Engineer: The target is a DUF1249 domain-containing protein from Guyparkeria: MNVNTGIPHYTEHDPFDQLMDLYEQNYILIRRLLGDLRRLTPGDEFTLGFQVIARVTERGRFTLELAFTDHAALDSQQQPVTLRVRIYLDARSAELHDPRHPAACLKADRTECNRARQSRNRLLQRWLLARLRRH

The starting binder is an antibody Fv, numbered sequentially along each chain: VH: QVQLVQSGAEVKKPGASVKVSCKGSGYTFTDYPMHWVRQAPGQRLEWIGEIYPDDGYAKYNQKFKGRVTLTVDISASTAYMELSSLRSEDTAVYYCARSGGGPPLDIWGQGTLVTVSS VL: DVVMTQSPLSLPVTPGEPASISCRSSQSLLFSAGKNYLNWYLQKPGQSPQLLIYGASNRASGVPDRFSGSGSGTDFTLKISRVEAEDVGVYYCMQDLVLPITFGQGTKVEIK

Here is the predicted structure of the unmutated complex.
């Protein structure tokens, strides 16, 4: 007797899981650059090359904020480009924050907000990989 | 209670390899880097390397240049240090030690004596 | 590698006396936030090292307040205000600012 359910179940391209994976990958890359993140305190500063500085700007019990400043990459106001990254130590996650786009998404633009998060954090990933290749 | 328990003493001939194990308990094994340190008789402590158990990424003291390999078995909460091409000067007590988020090397294993003699 | 130099290397004491151990590093351990990456360990006879002081001056959990650390940059001091018999062993300074992690030679504290 042949019993066949007929319906395969799978999860493919889950946007939430993809974003969480990216956050974890970026956490690991930052840890490879800076070492043990759990011991860092505000004001700690690292030279990641001739022109790139990482600075710890804030520390909570389970969070850490970093500013990566690339002095070779000046904006239109002649200021070094700065990448601001928030780390969630207990979740082993890191995300790139854009101060001009607050964390809360507008309801009408939720899908576009999530796509922008993924795009920004893939840029962060490429940026971090480039820093690791120099070492 | 956080604890690191190492494998027993080893006697090896020059040119052999040794693999020392370090089992962690009482904490989340994947949250903290594991370090390896040795102490030859009458000598200072010497750092061998560190490993991050969650992704297996390791950094080594260049003094051991290609002779040391650090690995982990997450399911057994166990770290391993393998040292190859043993010489008599590798005779030492080998320690594992966890780095605790703020305080470095805050928990140590009991040590494993490795004796290399012809 | 950062060289860590301790003095004295041998320190006989009478119980109840103070003891003082110096550690000098070949480069500054003071980092940009004002934190010093200098730590102190005690290895009692037949035992593994145990952490006493981290960040130059912070006592590790369970360490008696007779132990204190001070100093900054390249010069550091561990003090024991009143040595007890259980304090015998070898004291090591250690830096964790730069890999490889490096230790001092050790200071053997013993009862005379």
């Amino acid at each position: 007797m042949n019993v066949n359910t007929g319906i395969p179940h799978y999860t493919e391209h889950d946007p939430f899981d993809q974003l969480m994976d990216l956050y974890e990958q970026n956490y690991i890359l930052i840890r490879r650059l800076l070492g043990d993140l759990r011991r860092l305190t505000p004001g700690d500063e690292f030279t990641l090359g001739f022109q790139v500085i990482a600075r710890v700007t804030e520390r909570g019990r389970f969070t850490l904020e970093l500013a990566f400043t690339d002095h070779a990459a000046l904006d239109s106001q002649q200021q070094p480009v700065t990448l601001r990254v928030r780390i969630y130590l207990d979740a082993r996650s890191a995300e790139l924050h854009d101060p001009r786009h607050p964390a809360a998404c507008l309801k009408a633009d939720r899908t576009e907000c999530n796509r922008a998060r993924q795009s920004r954090n893939r840029l962060l990933q490429r940026w971090l990989l480039a820093r690791l290749r120099r070492h | 209670q956080v604890q690191l328990v190492q494998s027993g003493a080893e006697v090896k001939k020059p040119g052999a390899s040794v693999k020392v194990s370090c089992k962690g308990s009482g904490y989340t094994f994947t949250d903290y880097p594991m370090h390896w340190v040795r102490q030859a008789p009458g000598q200072r402590l010497e750092w061998i390397g560190e490993i991050y158990p969650d992704d297996g990424y390791a950094k080594y003291n260049q003094k051991f240049k290609g002779r040391v390999t650090l690995t982990v078995d997450i399911s057994a909460s166990t770290a391993y240090m393998e040292l190859s091409s043993l010489r008599s000067e590798d005779t030492a007590v080998y320690y594992c030690a966890r780095s605790g988020g703020g305080p470095p090397l805050d928990i140590w294993g009991q040590g494993t004596l490795v004796t290399v003699s012809s | 590698d950062v060289v860590m130099t301790q003095s004295p290397l041998s320190l006989p004491v009478t119980p109840g006396e103070p003891a003082s151990i110096s550690c000098r590093s070949s480069q500054s351990l003071l980092f940009s936030a004002g934190k010093n990456y200098l730590n102190w360990y005690l290895q009692k006879p037949g035992q593994s090292p145990q952490l006493l002081i981290y960040g130059a001056s912070n006592r590790a959990s369970g360490v008696p307040d007779r132990f204190s650390g001070s100093g900054s940059g390249t010069d550091f001091t561990l003090k024991i205000s009143r040595v007890e018999a259980e304090d015998v062993g070898v004291y090591y300074c250690m830096q964790d600012l730069v890999l490889p992690i490096t230790f001092g030679q050790g200071t053997k504290v013993e009862i005379k």

What does the site look like?

Analyst: The target's helices present I28, R31, R32, R38 and R39, its strands G43 through F46 and R92, and its loops G35, D36, T41 and P42. Heavy-chain CDR-H2 faces target R31, R32 and R92, light-chain CDR-L1 lies along target G43 through F46, and both chains meet at target R39. Every structure and outcome here is a computed prediction, not a laboratory measurement.

Engineer: Would heavy-chain Y to D at position 52, with light-chain S to R at position 32, be worth keeping?

Analyst: No, predicted binding declines. Heavy-chain Y52 rests against target R31 and hydrogen-bonds to the D36 backbone, while light-chain S32 bonds to the target backbone at G43 and E45. The mutant has no reliable pose, but aspartate may be too short and arginine too bulky. The starting design remains the current lead.

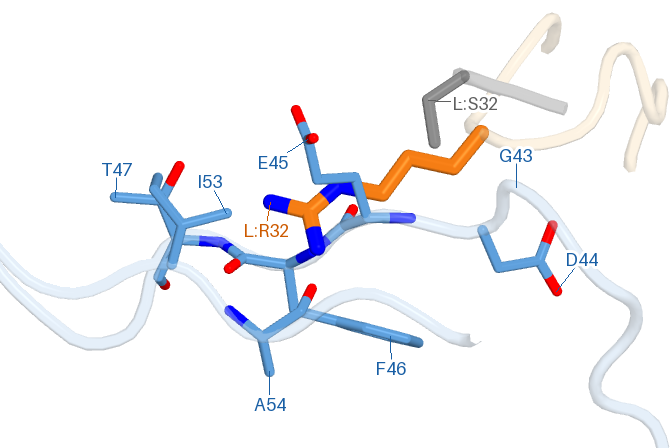
Light-chain S to R at position 32, overlaid on the earlier pose near target G43 through F46, with the old side chain gray, the new orange and the target blue. Dashes in these pictures mark polar contacts in a single prediction; the discussion ignores those that don't recur across predictions.

Engineer: Do heavy-chain T to D at position 30 and Y to F at position 57 strengthen or weaken the complex?

Analyst: They weaken it in the prediction. Heavy-chain T30 has no steady contact, and Y57 lies against target R32. Phenylalanine keeps the ring but drops the hydroxyl. Without a dependable pose, the contacts don't explain the decline.

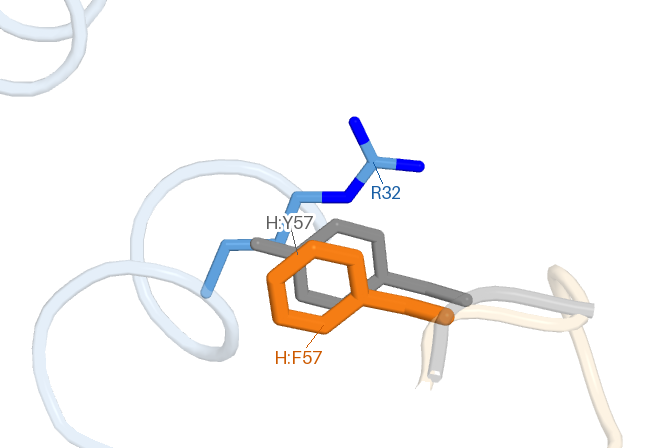
Heavy-chain Y to F at position 57, beside target R32.

Engineer: True or false: heavy-chain G to D at positions 101 and 102 would cost some binding.

Analyst: True, predicted binding drops. In CDR-H3, G101 bonds backbone to backbone with target R39, which G102 only grazes. Acids might seem suited to an arginine, but this loop may need glycine's small size or flexibility.

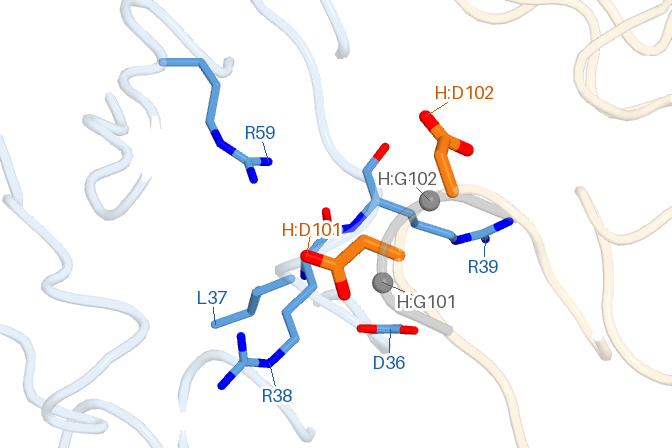
Heavy-chain G to D at positions 101 and 102, overlaid on the earlier pose near target D36, R38 and R39.

Engineer: Is light-chain A to L at position 33 worth adopting?

Analyst: No, modelled binding declines. This CDR-L1 alanine nestles against target G43 and D44. The mutant cannot be placed reliably, which suggests too little room for leucine so near the target's backbone.

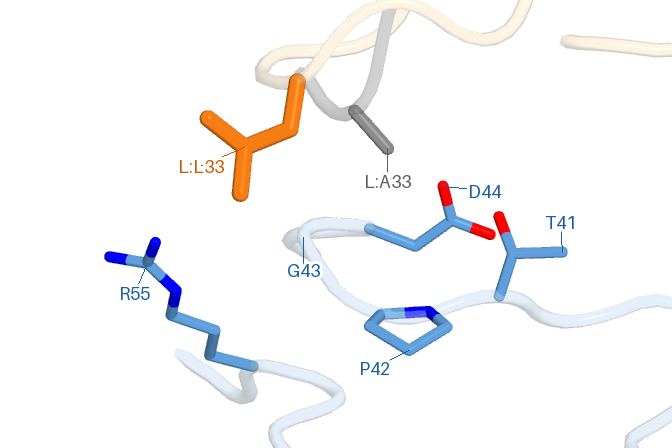
Light-chain A to L at position 33, near target T41 through D44.

Engineer: Does heavy-chain Y to S at position 32 strengthen or weaken the complex?

Analyst: It strengthens the predicted complex and becomes the current lead. The CDR-H1 tyrosine makes no steady contact, whereas serine hydrogen-bonds to target R38. The backbones of heavy-chain S99 and G100 also gain bonds to that arginine, so removing the ring probably lets it settle between the loops.

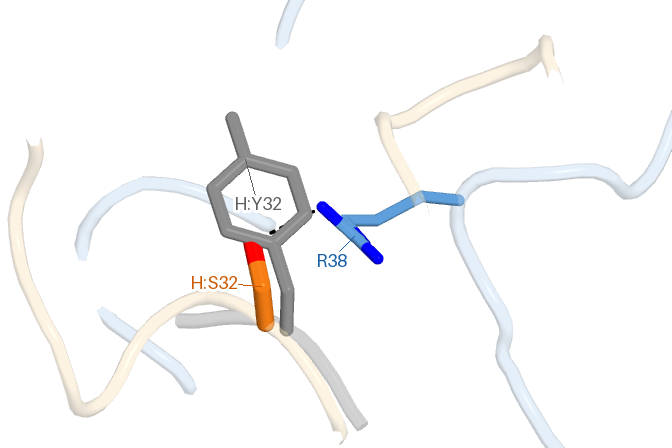
Heavy-chain Y to S at position 32, beside target R38.

Engineer: True or false: heavy-chain Y to E at position 52 and G to P at position 100, with light-chain F to L at position 31, would cost binding.

Analyst: True, and the predicted loss is large. The mutant removes the rings lying against target R31 and against target D44 and F46. Proline may also distort the backbone that bonds to target R38. No single mutation can be blamed.

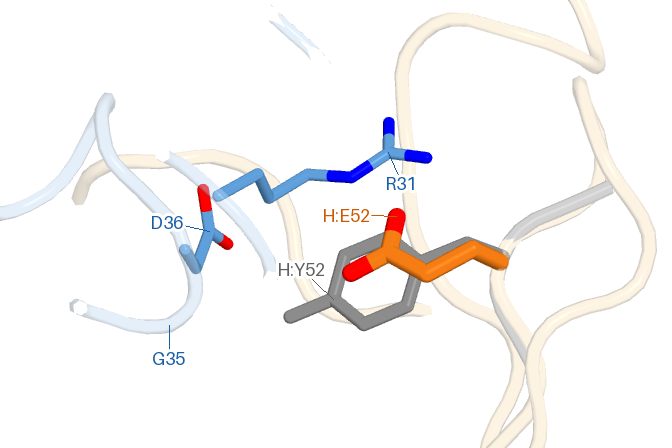
Heavy-chain Y to E at position 52, overlaid on the earlier pose near target R31, G35 and D36.

Engineer: Would heavy-chain D to L at position 55, with light-chain S to K at position 32, be worth keeping?

Analyst: No, predicted binding falls sharply. Heavy-chain D55 touches target I28 and forms salt bridges with R31 and R32, which leucine cannot make. Lysine may also be too long to replace serine against the target's strand.

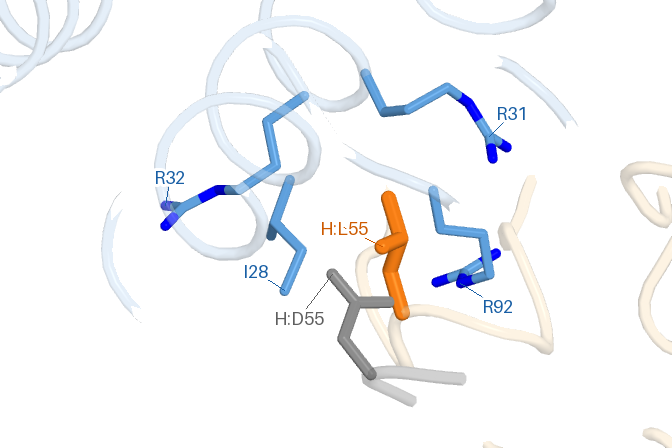
Heavy-chain D to L at position 55, near target I28, R31 and R32.

Engineer: Take heavy-chain G to E at position 100 and G to A at position 101, with light-chain Y to D at position 37. Stronger or weaker?

Analyst: Weaker, by prediction. The glycines bond through their backbones to target R38 and R39, and light-chain Y37 lies against that same R39. The new contacts are uncertain, but a stiffer loop or the missing ring could unsettle those arginines.

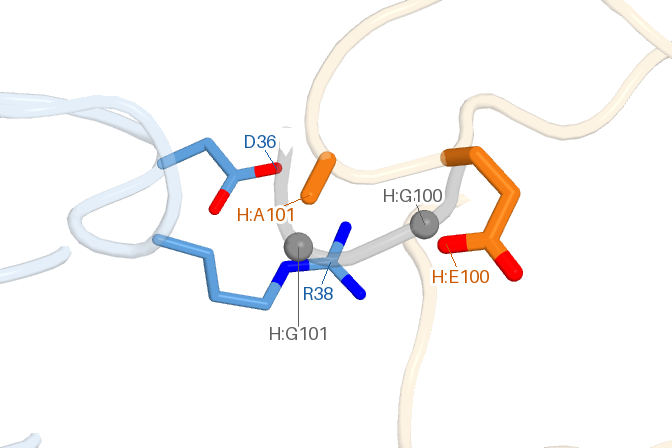
Heavy-chain G to E at position 100 and G to A at position 101, near target D36 and R38.

Engineer: True or false: light-chain A to N at position 33 would cost binding.

Analyst: True, much of the predicted binding is lost. Alanine's fit against target G43 and D44 gives way to no clear pose. Polar asparagine and nonpolar leucine both fare poorly, which points to size as the problem.

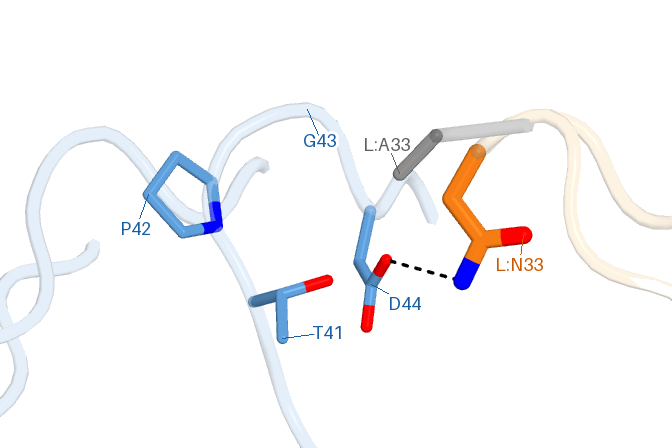
Light-chain A to N at position 33, near target T41 through D44.

Engineer: Are heavy-chain S to D at position 32, D to Y at position 55 and G to A at position 101 worth adopting?

Analyst: No, computed binding is far worse. Aspartate could in principle pair with target R38, the serine's partner. However, tyrosine cannot keep the salt bridges to target R31 and R32, and alanine may disturb the backbone bond to target R39. Their effects cannot be separated.

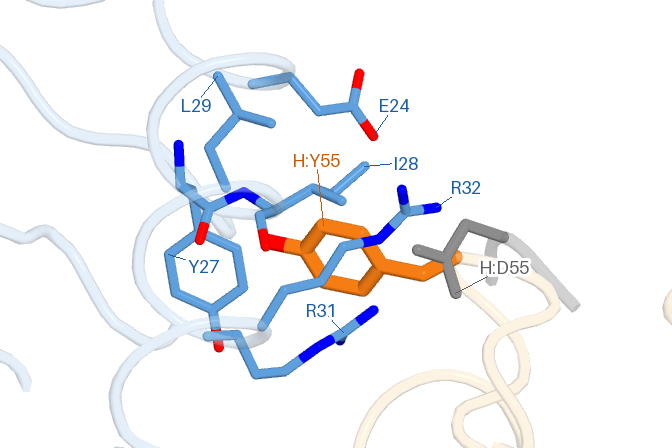
Heavy-chain D to Y at position 55, overlaid on the earlier pose near target I28, R31 and R32.

Engineer: Does heavy-chain T to F at position 30 strengthen or weaken the complex?

Analyst: Neither, in the prediction. In the current lead, this CDR-H1 threonine hydrogen-bonds to target R92, and phenylalanine leans against it instead. Heavy-chain D31 loses a salt bridge to target R92, while light-chain K35 gains one to target D44. The exchanges seem to cancel, and the mutation is not kept.

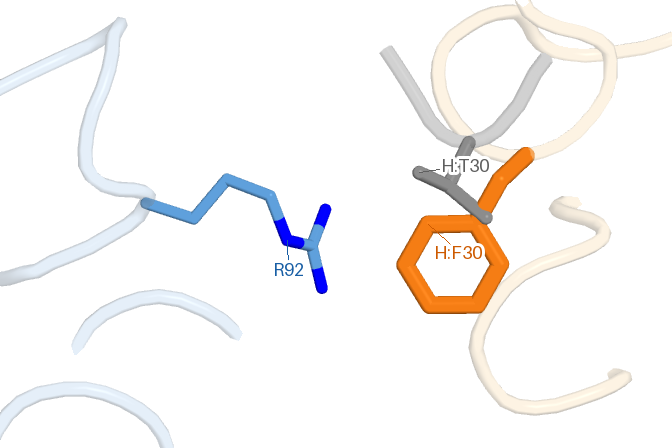
Heavy-chain T to F at position 30, beside target R92.

Engineer: True or false: heavy-chain Y to D at position 57 and G to A at position 101, with light-chain D to F at position 96, would cost binding.

Analyst: True, a large loss is predicted. Light-chain D96, in CDR-L3, holds target R39 through a salt bridge and a backbone hydrogen bond, and heavy-chain G101 bonds to it too. Losing that charge could matter, as could losing the ring against target R32.

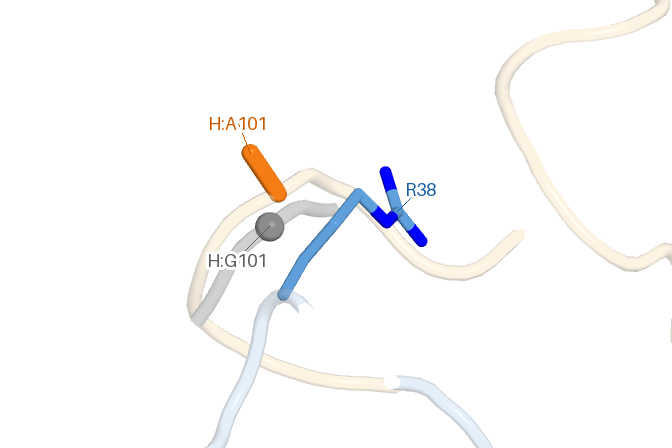
Heavy-chain G to A at position 101, overlaid on the earlier pose near target R38.

Engineer: Would light-chain S to H at position 32, A to S at position 33 and D to Y at position 96 be worth keeping?

Analyst: No, expected binding declines steeply. The mutant enlarges both small residues beside target G43 through E45 and removes the acid paired with target R39. Crowding and lost charge are plausible causes, though no trustworthy pose confirms either.

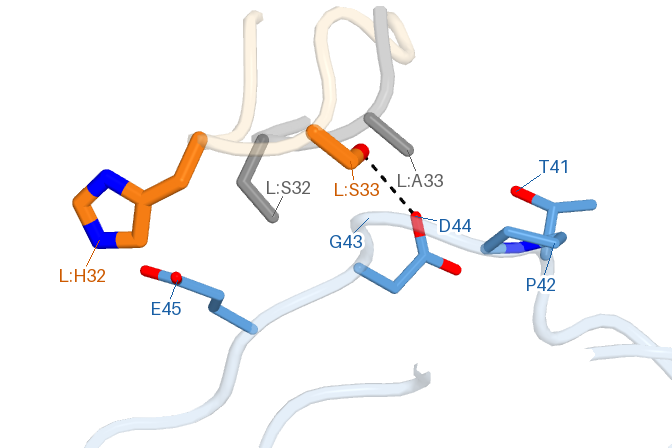
Light-chain S to H at position 32 and A to S at position 33, near target T41 through E45.

Engineer: Does heavy-chain G to E at position 100, with light-chain A to G at position 33, strengthen or weaken the complex?

Analyst: It strengthens the modelled complex, and both mutations enter the current lead. Where alanine simply rests against target G43 and D44, the glycine backbone hydrogen-bonds to both, and light-chain Y37 gains a bond to target D44. Heavy-chain E100 only brushes target R38, without the former backbone bond, and heavy-chain G101 loses its bond to target R39. The contacts suggest a closer approach by CDR-L1, though neither mutation is tested alone.

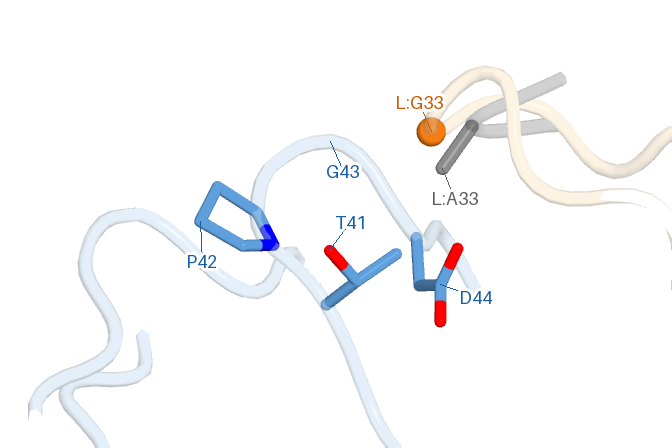
Light-chain A to G at position 33, near target T41 through D44.

Engineer: True or false: heavy-chain D to V at position 55 and G to Q at position 101, with light-chain F to R at position 31, would cost binding.

Analyst: True, predicted binding is much weaker. Valine cannot form the salt bridges to target R31 and R32. Glutamine adds bulk where glycine skims target D36, R38 and R39, and arginine replaces the ring against target D44 and F46. With the pose unresolved, each mutation's share is unknown.

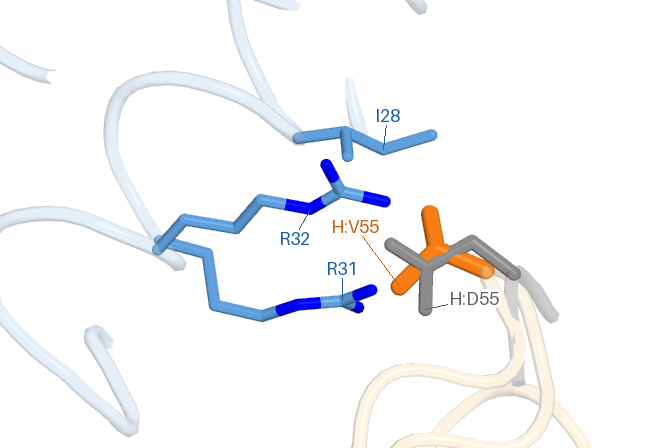
Heavy-chain D to V at position 55, overlaid on the earlier pose near target I28, R31 and R32.

Engineer: Is light-chain G to N at position 33 worth adopting?

Analyst: No, predicted binding drops a long way. Asparagine probably pushes the loop off target G43 and D44, breaking the backbone bonds glycine allows. That agrees with its effect in place of alanine.

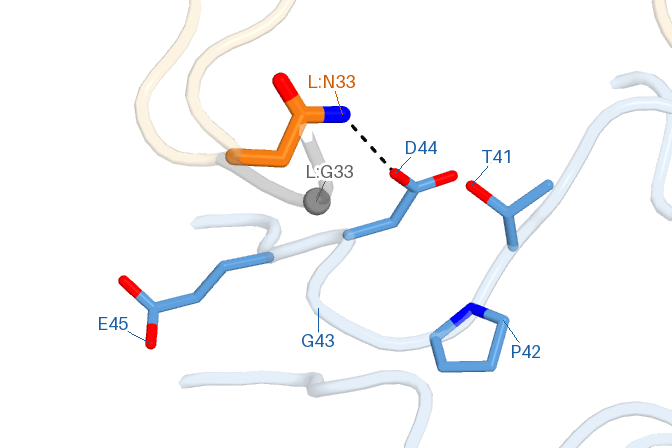
Light-chain G to N at position 33, near target T41 through E45.

Engineer: Take heavy-chain E to G at position 100 and P to L at position 104, with light-chain F to R at position 31. Stronger or weaker?

Analyst: Stronger in the prediction, so this becomes the current lead. Heavy-chain L104 reaches target R39, where proline has no steady contact. Light-chain R31 still lies against target D44 and F46 and adds a hydrogen bond to the E45 backbone. Heavy-chain position 100 still only grazes target R38, heavy-chain G102 gains a backbone bond to target R39, and heavy-chain D55 slips off target I28. The credit cannot be divided, but light-chain R31 appears tolerable, so its earlier poor showing may stem from the accompanying mutations.

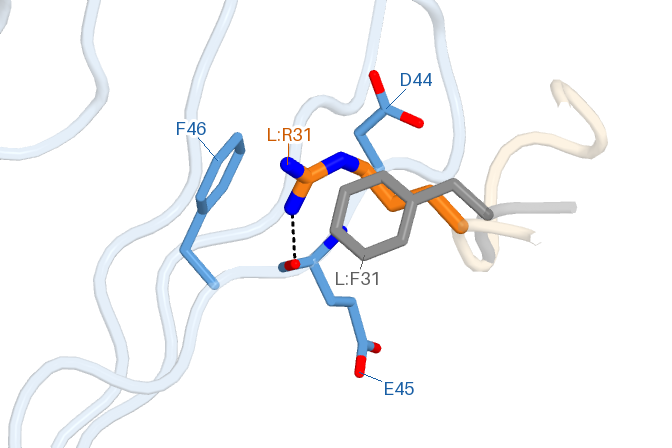
Light-chain F to R at position 31, near target D44, E45 and F46.

Engineer: Which design ranks best overall?

Analyst: That last mutant: VH: QVQLVQSGAEVKKPGASVKVSCKGSGYTFTDSPMHWVRQAPGQRLEWIGEIYPDDGYAKYNQKFKGRVTLTVDISASTAYMELSSLRSEDTAVYYCARSGGGPLLDIWGQGTLVTVSS VL: DVVMTQSPLSLPVTPGEPASISCRSSQSLLRSGGKNYLNWYLQKPGQSPQLLIYGASNRASGVPDRFSGSGSGTDFTLKISRVEAEDVGVYYCMQDLVLPITFGQGTKVEIK

It differs from the start by heavy-chain Y to S at position 32 and P to L at position 104, and light-chain F to R at position 31 and A to G at position 33. Its predicted binding is far better than the start's, with moderate confidence in the interface.

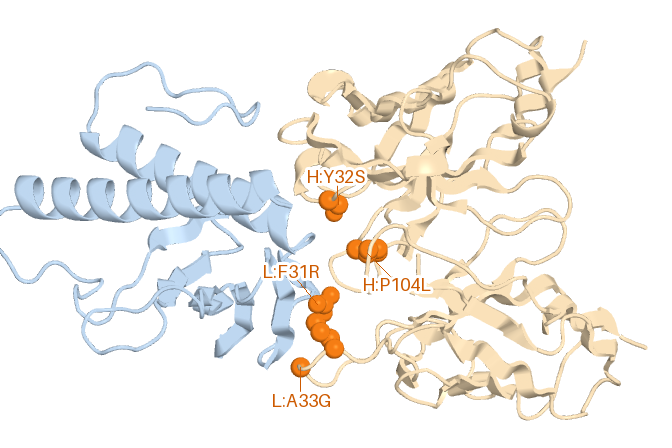
The whole final complex, with the target pale blue, the binder pale orange and side chains that differ from the start as orange spheres.

Engineer: So what does this target want from a binder?

Analyst: The predictions favor surrounding its arginines with acids and packing surfaces. Heavy-chain D54 and D55 supply charge to target R31, R32 and R92, supported by the rings of heavy-chain Y52 and Y57. Target R38 favors a small hydrogen-bonding serine at heavy-chain position 32. Target R39 is held by acidic light-chain D96, aromatic light-chain Y37, nonpolar heavy-chain L104 and the glycine-rich CDR-H3 backbone.

Along target G43 through F46, they favor light-chain residues that reach the target's backbone: arginine at position 31, serine at 32 and glycine at 33. The clearest thing to avoid is bulk at light-chain position 33. Combined mutants also argue, less directly, against enlarging light-chain S32 or heavy-chain G101, or removing the acids and tyrosines around the target's arginines.